User: The target is the SoxS protein from Paracoccus: MAAAMMPGAVQAGQTGLNWNRQSLRLMMVSEAGCEFCRAWRAQIAPGFDRSRPGVAAPLFEVDMNGPYPDGLALAGRPRVTPSFILLDRGVETGRIEGYVGARDFYPVLERMMTRAGAAVPRMGA

The starting antibody Fv, with its heavy (HC) and light (LC) chains each numbered sequentially, is: VH: QITLKESGPTLVKPTQTLTLTCTFSGFLFATSPTLASWIRQPPGKALEWLALILPTGYDKNNPSLKSRLTVTKDTSKNQVVLTMTNMDPVDTATYYCARQTFIGYFDYWGQGTLVTVSS VL: DIQMTQSPSSLSTSVGDRVTITCRASQGISKGLAWYQQKPGKAPKLLIYEASTLQSGVASRFSGSGSGTDFTFTISSLQPEDVATYFCQQDDELPFTFGQGTKLEIK

Here is the predicted structure of the unmutated complex.
């Protein structure tokens, strides 16, 4: 039994993930000097946690070179920064490689979440 | 106690299709943060990774085998299945299934089954 | 495909000796390397992952180091039960690839 032990937000490389509280998570893979990671942090990050996808799949960040938290099952080592990996109880269900820009980030993410069978709440305009 | 066990034929004729089954015990593949892989070792040669499958059914194959491989899961039996078409004597090897609990690291292996391909 | 080359292919040494096995990748793999032990007639056993992290339940005499292309596996003081074949494996890109193995024997 190698389940993550910390409730709430998980920092990359510190502890395992806690799936009992939220089964769906978004793992952002980043690295130092990543220009597109900086763009994402400037354009998306300030509102992500309150967005419909962010509520459905709370984000945590991991350096591409590790250490990675325990309890992950990925289809391959991340090679592109940023990468956004949708996890269901630690199992990869989809991946977006690269930051597609502020216009397209949410549409692409929501399409990925829909393919994975995740409910993404929709609100009126 | 986590165990994996390969089952299937030990002798296959050239051109036939091989089907091997890996049965998991001690954990449920469908609900675990693990992947499963098939790996083979020809006599006297290095191990060769063949394919992986996620609990969702998503899979990847070694491209060197030119789509001869299909990996599927059977959730009700807690199994994954390797199908390999057009067997040839060079495919004679011990075939293992293995569990992955982190990006491509194999923390549990089956004992392996020797498959001989000959007339 | 990333080729993994182990050295030596076989090694015979004495109980209590320090054992060193090396693995070279044909391109940089960062720390995406694992080491396995396989005793005759037994399943392989994961010892070390991410180049240097010891798997739970593995004796502390086993260690690993390296990054990039050059990796080292060490047994600090060889025990009789360590007679086995040892393999490295990269997980940096598909297909995952293995070294040819190093057969370790006691004199």
């Amino acid at each position: 039994m190698a389940a993550a032990m910390m409730p709430g937000a998980v920092q990359a490389g510190q502890t395992g993930l806690n799936w009992n509280r939220q089964s769906l998570r978004l793992m952002m893979v980043s690295e130092a000097g990543c220009e597109f990671c900086r763009a994402w942090r400037a354009q998306i990050a300030p509102g992500f946690d309150r967005s419909r996808p962010g509520v459905a799949a709370p984000l945590f960040e991991v350096d591409m070179n590790g250490p990675y938290p325990d309890g992950l099952a990925l289809a391959g080592r991340p090679r592109v920064t940023p990468s956004f990996i949708l996890l269901d109880r630690g199992v990869e269900t989809g991946r977006i490689e690269g930051y597609v820009g502020a216009r397209d980030f949410y549409p692409v993410l929501e399409r990925m979440m829909t393919r994975a069978g995740a409910a993404v709440p929709r609100m009126g305009a | 106690q986590i165990t994996l066990k390969e089952s299937g034929p030990t002798l296959v004729k050239p051109t036939q299709t091989l089907t091997l089954t890996c049965t998991f015990s001690g954990f449920l593949f469908a609900t675990s943060p693990t992947l499963a892989s098939w790996i083979r070792q020809p006599p006297g040669k290095a191990l060769e990774w063949l394919a992986l499958i996620l609990p969702t059914g998503y899979d990847k194959n070694n491209p060197s085998l030119k789509s001869r491989l299909t990996v599927t899961k059977d959730t009700s039996k807690n199994q994954v299945v390797l199908t390999m078409t057009n067997m040839d004597p060079v495919d004679t090897a011990t075939y293992y299934c293995a569990r992955q609990t982190f990006i491509g690291y194999f923390d549990y292996w089956g004992q392996g089954t020797l498959v001989t391909v000959s007339s | 495909d990333i080729q993994m080359t182990q050295s030596p292919s076989s090694l015979s040494t004495s109980v209590g000796d320090r054992v060193t096995i090396t693995c070279r990748a044909s391109q940089g793999i960062s720390k995406g390397l694992a080491w396995y032990q396989q005793k005759p007639g037994k399943a392989p056993k994961l010892l070390i992952y991410e180049a240097s992290t010891l798997q739970s339940g593995v004796a502390s005499r086993f260690s690993g180091s390296g990054s990039g292309t050059d990796f080292t596996f060490t047994i600090s003081s060889l025990q009789p039960e360590d007679v086995a074949t040892y393999f490295c494996q990269q997980d940096d890109e598909l297909p995952f690839t293995f070294g040819q193995g190093t057969k370790l024997e006691i004199k």

Reply: All structures and binding effects described here come from computational prediction, not from laboratory measurement.

User: What does HC Phe102Tyr do in the first round?

Reply: Computed binding goes down. In CDR-H3, HC Phe102 rests against target Tyr68, whereas the tyrosine variant cannot be placed reliably on the target. The added hydroxyl may be hard to accommodate there, though that is only an inference. Phenylalanine stays.

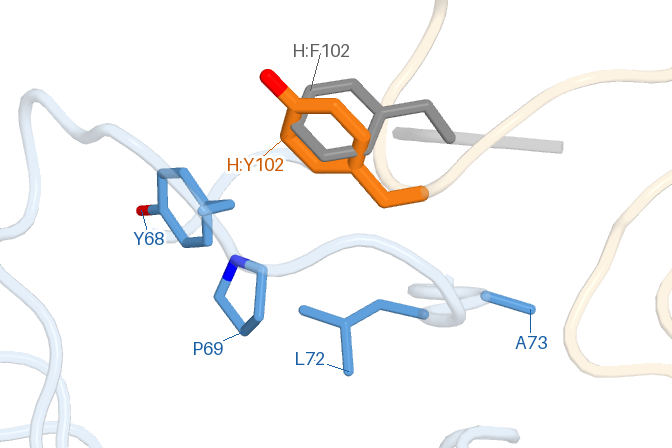
HC Phe102Tyr is shown with the old side chain in gray, the new one in orange, and target Tyr68, Pro69, Leu72 and Ala73 in blue. Dashes in these pictures mark polar contacts in a single prediction; the text follows the consensus of the predictions, so the two can differ.

User: How about LC Gly32His, in CDR-L1?

Reply: This swap is expected to help. Glycine only grazes target Arg77, while histidine both lies against it and forms a hydrogen bond with it. A polar ring seems a good partner for an arginine already held by LC Glu50 and LC Asp91, even though HC Leu35 loses its contact with target Leu74. LC His32 joins the parent sequence, the best design so far, on which the next swap is made.

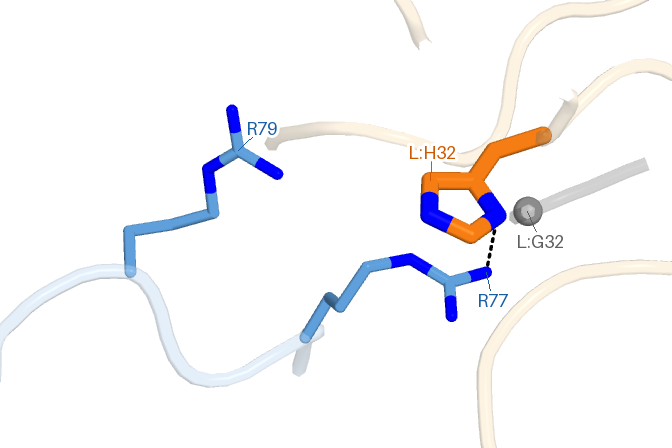
LC Gly32His is shown beside target Arg77 and Arg79.

User: What happens with HC Tyr58His?

Reply: Predicted affinity is lower, so the parent sequence is unchanged. This CDR-H2 tyrosine spans target Ala75 and the strand residues Glu92, Thr93 and Gly94, but histidine reaches only Thr93. HC Leu52 also comes away from target Ala75, and HC Leu54 from target Ala73. The smaller, more polar ring may support the local packing less well.

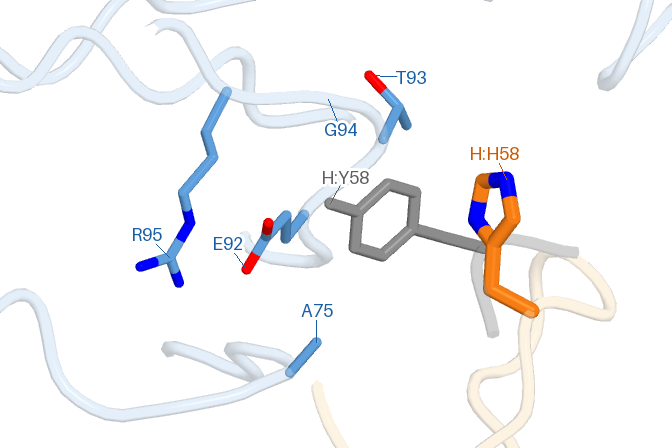
HC Tyr58His appears with target Ala75, Glu92, Thr93, Gly94 and Arg95.

User: And HC Thr56Ile, in the same loop?

Reply: It is predicted to be very damaging and is dropped. Threonine sits against target Val91 and Thr93 and hydrogen bonds to the backbone of target Glu92. Isoleucine keeps only the Thr93 contact, and HC Leu54 loses target Ala73 and Val91. The threonine hydroxyl probably fastens this loop to the target strand, which a hydrocarbon side chain cannot do in the same way.

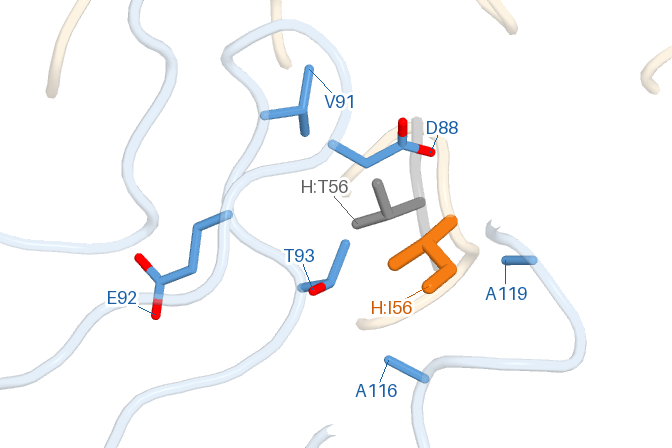
HC Thr56Ile is drawn among target residues including Asp88, Val91, Glu92 and Thr93.

User: How does HC Leu35Asp fare?

Reply: Computed binding goes down sharply. The CDR-H1 leucine contacts target Ala73, and with aspartate no dependable binding arrangement emerges. A plausible reason is the cost of stripping water from a negative charge next to a nonpolar stretch of the target. The swap is not kept.

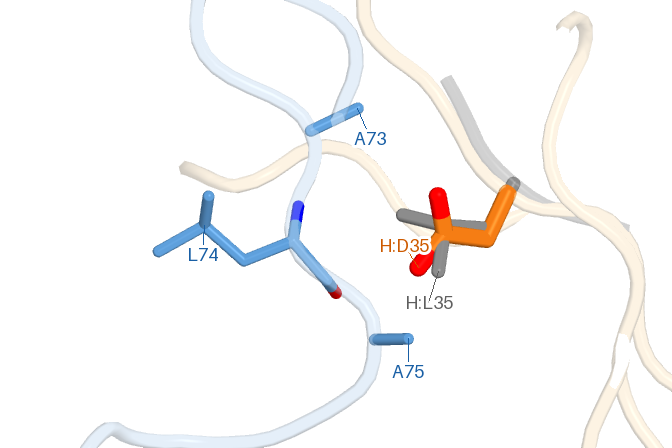
The HC Leu35Asp variant is laid onto the earlier design's pose, with target Ala73, Leu74 and Ala75.

User: What about HC Leu35Gly at that same position?

Reply: Predicted affinity is higher, and HC Gly35 enters the parent sequence. Glycine gives up most of leucine's contact with target Ala73, while LC Asp92 gains a backbone hydrogen bond to target Arg79. That bond also appears in variants that fare worse, so it is not a sufficient explanation. Removing the side chain may give the target loop room to settle.

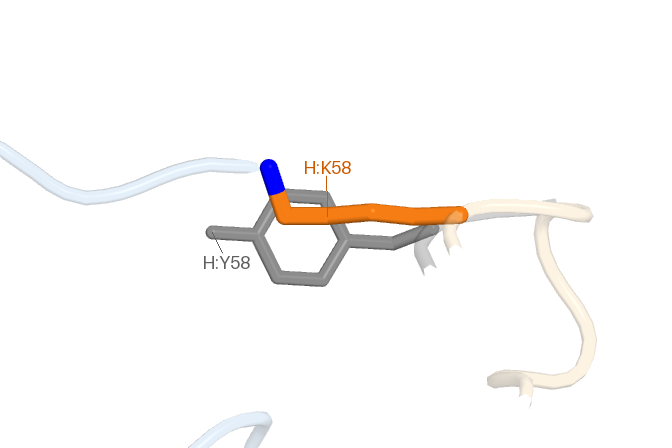
HC Leu35Gly is shown next to target Ala73, Leu74 and Ala75.

User: Before that glycine is introduced, there is also a round with HC Tyr58Lys. How does it compare with its own parent sequence, which still has HC Leu35?

Reply: It is expected to hurt and is not carried forward. Lysine makes no lasting contact in place of tyrosine's packing. HC Leu52, Leu54 and Thr56 also lose their contacts with target Ala75, Ala73 and Val91, respectively. A flexible, charged side chain seems poorly suited to this surface.

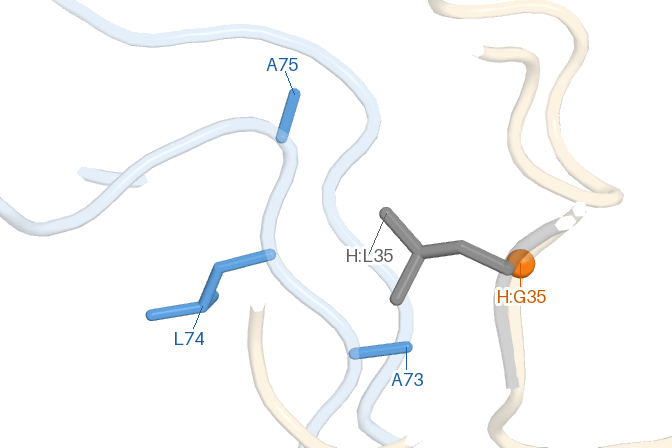
The HC Leu35Gly site is drawn with target Ala73, Leu74 and Ala75.

User: With LC His32 and HC Gly35 in place, what does HC Leu54Tyr do?

Reply: Predicted affinity is far lower. HC Leu54, in CDR-H2, bridges two parts of the target, touching Ala73, Leu74 and Ala75 in the loop and Val91 and Glu92 in the strand. The tyrosine variant yields no trustworthy complex, perhaps because its ring is too large for the space between them. Leucine remains.

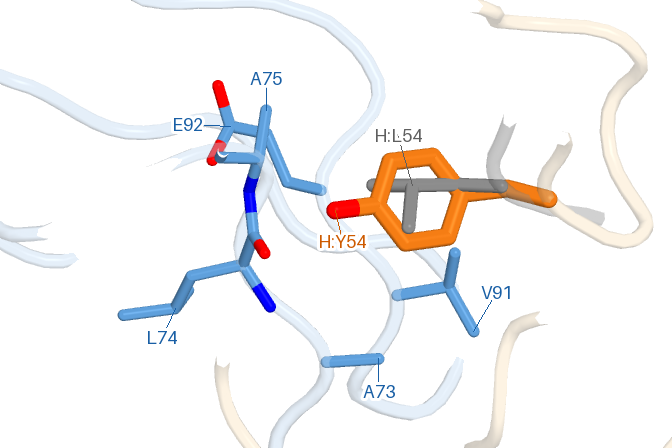
HC Leu54Tyr is shown with target Ala73, Leu74, Ala75, Val91 and Glu92.

User: What is the result for HC Phe102Val?

Reply: This is expected to hurt badly, so phenylalanine is retained. Valine preserves the bond between the binder's backbone and that of target Leu74, but loses the ring's packing against target Tyr68 and Leu72. HC Gln100 gains a hydrogen bond to the target Leu74 backbone, while LC Asp92 loses its backbone bond to target Arg79. Valine is probably too short to cover this hydrophobic patch.

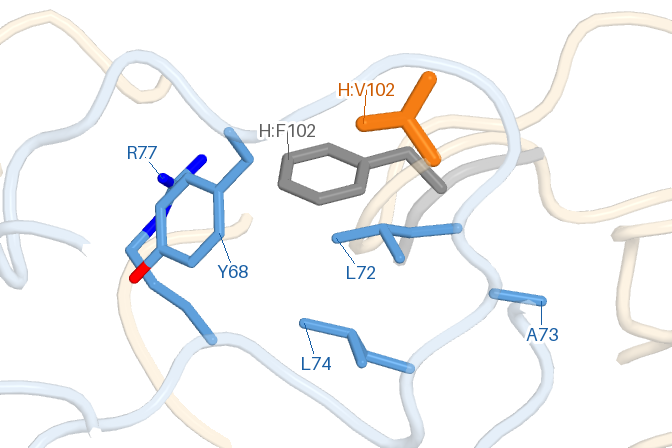
HC Phe102Val appears with target Tyr68, Leu72, Ala73, Leu74 and Arg77.

User: How does the round with HC Leu52Asp turn out?

Reply: Computed binding goes down, and the parent sequence stands. The CDR-H2 leucine leans on target Ala75, whereas aspartate finds no stable partner. HC Tyr58 and HC Lys60 gain hydrogen bonds to the target backbone, at Thr93 and Ala75 respectively. However, HC Leu54 loses target Glu92, and the salt bridge from LC Glu50 to target Arg77 breaks. The new bonds apparently do not repay those losses.

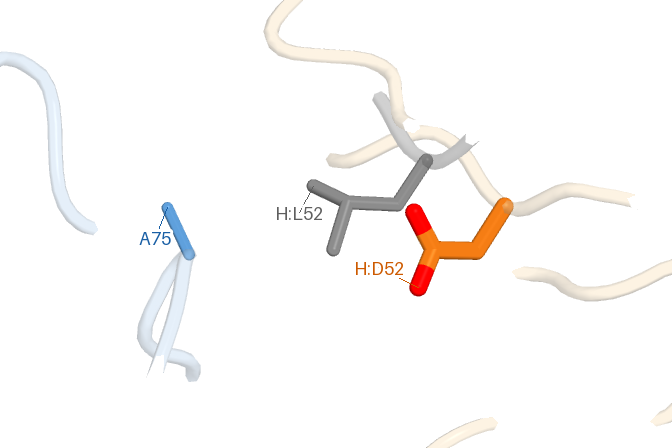
HC Leu52Asp is shown beside target Ala75.

User: What does HC Tyr58Val give?

Reply: Computed binding goes up, and valine is carried into the parent sequence. Of tyrosine's contacts it keeps only target Thr93, while HC Lys60 now rests on target Ala75. Histidine also keeps Thr93 yet fares worse, so smaller size alone is not the answer. A compact, nonpolar side chain may fit better than histidine or lysine, although those two are assessed without HC Gly35.

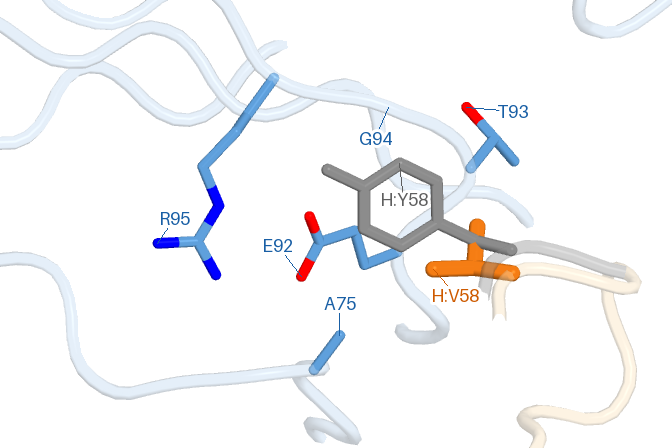
HC Tyr58Val is drawn with target Ala75, Glu92, Thr93, Gly94 and Arg95.

User: And LC Asp91Glu, in CDR-L3?

Reply: It is predicted to be tolerated, with no clear gain. Both acids form a salt bridge with target Arg77, although the backbone hydrogen bond seen with aspartate disappears. The negative charge seems to matter more than the exact length. The parent sequence keeps aspartate.

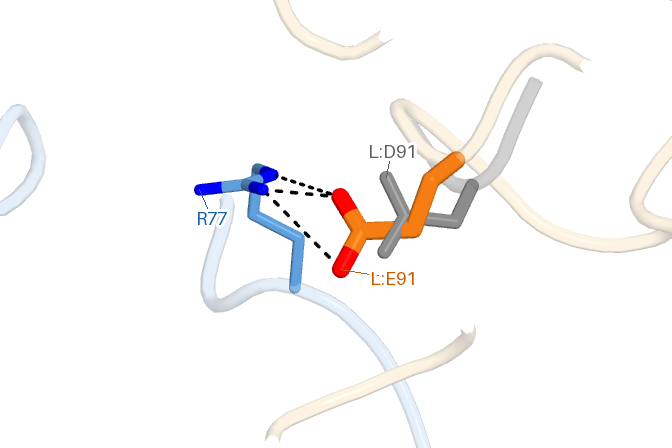
LC Asp91Glu is shown with target Arg77.

User: What about nearby LC Leu94Val?

Reply: Predicted affinity is about the same. Either side chain merely brushes target Ala75, so shortening it probably has little packing to disturb. Leucine is left in place.

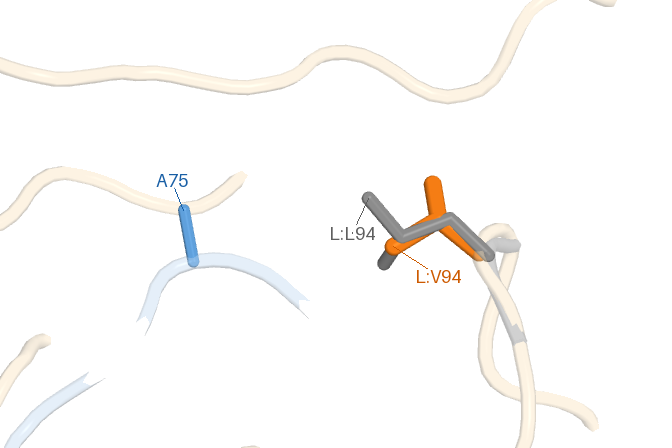
LC Leu94Val is shown near target Ala75, with the old binder laid onto the new pose.

User: How does HC Leu54Trp do?

Reply: The swap is predicted to be severely damaging and is discarded. Leucine fits between the target's loop and strand, but with tryptophan the binding geometry becomes uncertain. Together with the tyrosine result, this suggests a space that accepts a medium aliphatic side chain and excludes large aromatic rings.

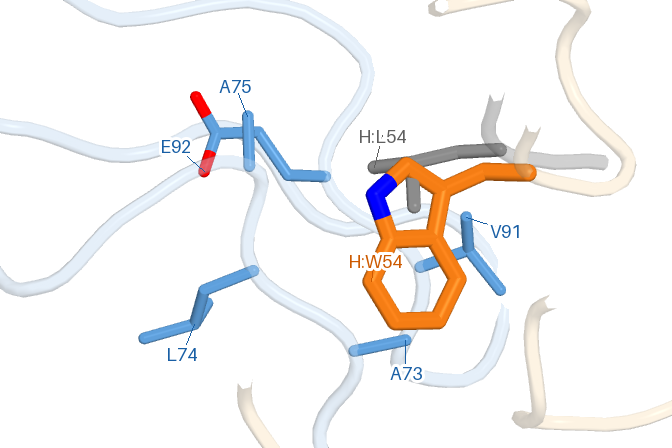
HC Leu54Trp appears among target Ala73, Leu74, Ala75, Val91 and Glu92.

User: What follows from HC Ser32Glu?

Reply: Computed binding is essentially unchanged, and serine stays. At this CDR-H1 position, serine and glutamate both make only glancing contact with target Val91. The added charge can presumably remain in water at the rim of the interface.

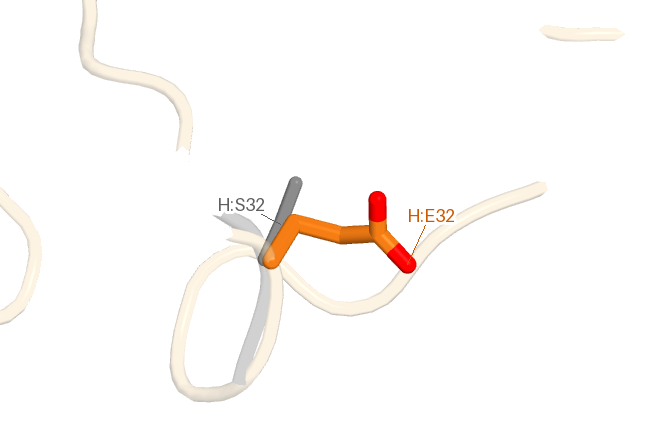
HC Ser32Glu is shown with no target residue close enough to be drawn.

User: And HC Gly35Pro?

Reply: Predicted affinity is much lower, so glycine is kept. Glycine scarcely meets target Ala73, and the proline variant has no reliable placement from which to read contacts. Proline adds a ring, restricts the backbone and removes its amide hydrogen, any of which could disturb the fit here.

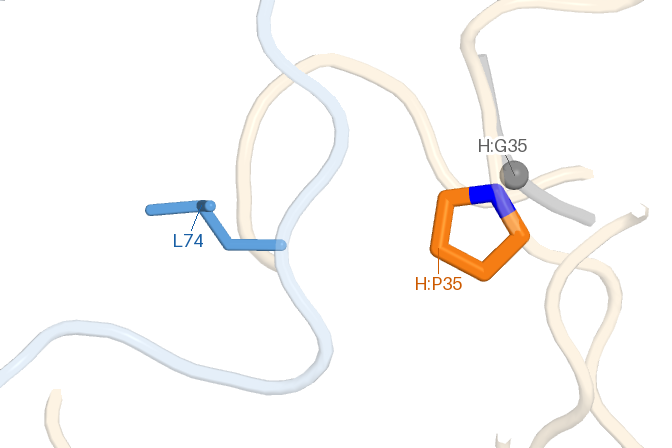
HC Gly35Pro is shown beside target Leu74.

User: Which design comes out best overall?

Reply: It carries LC Gly32His + HC Leu35Gly + HC Tyr58Val. Its predicted affinity is far higher than that of the start, and its interface is modelled with confidence.

Its sequence is: VH: QITLKESGPTLVKPTQTLTLTCTFSGFLFATSPTGASWIRQPPGKALEWLALILPTGVDKNNPSLKSRLTVTKDTSKNQVVLTMTNMDPVDTATYYCARQTFIGYFDYWGQGTLVTVSS VL: DIQMTQSPSSLSTSVGDRVTITCRASQGISKHLAWYQQKPGKAPKLLIYEASTLQSGVASRFSGSGSGTDFTFTISSLQPEDVATYFCQQDDELPFTFGQGTKLEIK

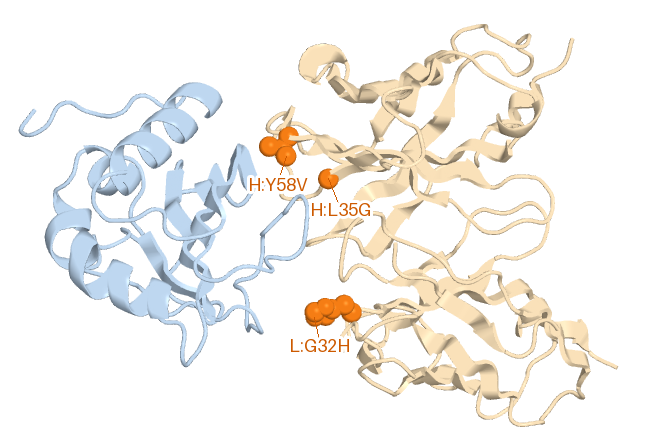
The whole final complex shows the target in pale blue and the binder in pale orange, with side chains that differ from the start as orange spheres.

User: What does this target want from a binder?

Reply: The predictions favor close nonpolar packing by the heavy chain. HC Phe102 covers target Tyr68 and Leu72 while its backbone bonds to the target loop, and HC Ile103 lies against target Leu74, Gly76 and Arg77. Leucines suit HC positions 52 and 54 around target Ala75. Along the target strand, the preference is for a hydrogen-bonding threonine at HC 56 and a compact valine at HC 58. Glycine does best among the residues tried at HC 35.

From the light chain, they favor polar partners for the target's arginines: LC His32, Glu50 and an acid at position 91 for target Arg77, and LC Asp92 for target Arg79. HC 32 and LC 94 accept the swaps tried.

The predictions argue against large aromatics at HC 54, tyrosine or valine at HC 102, isoleucine at HC 56, histidine or lysine at HC 58, aspartate at HC 35 or 52, and proline at HC 35.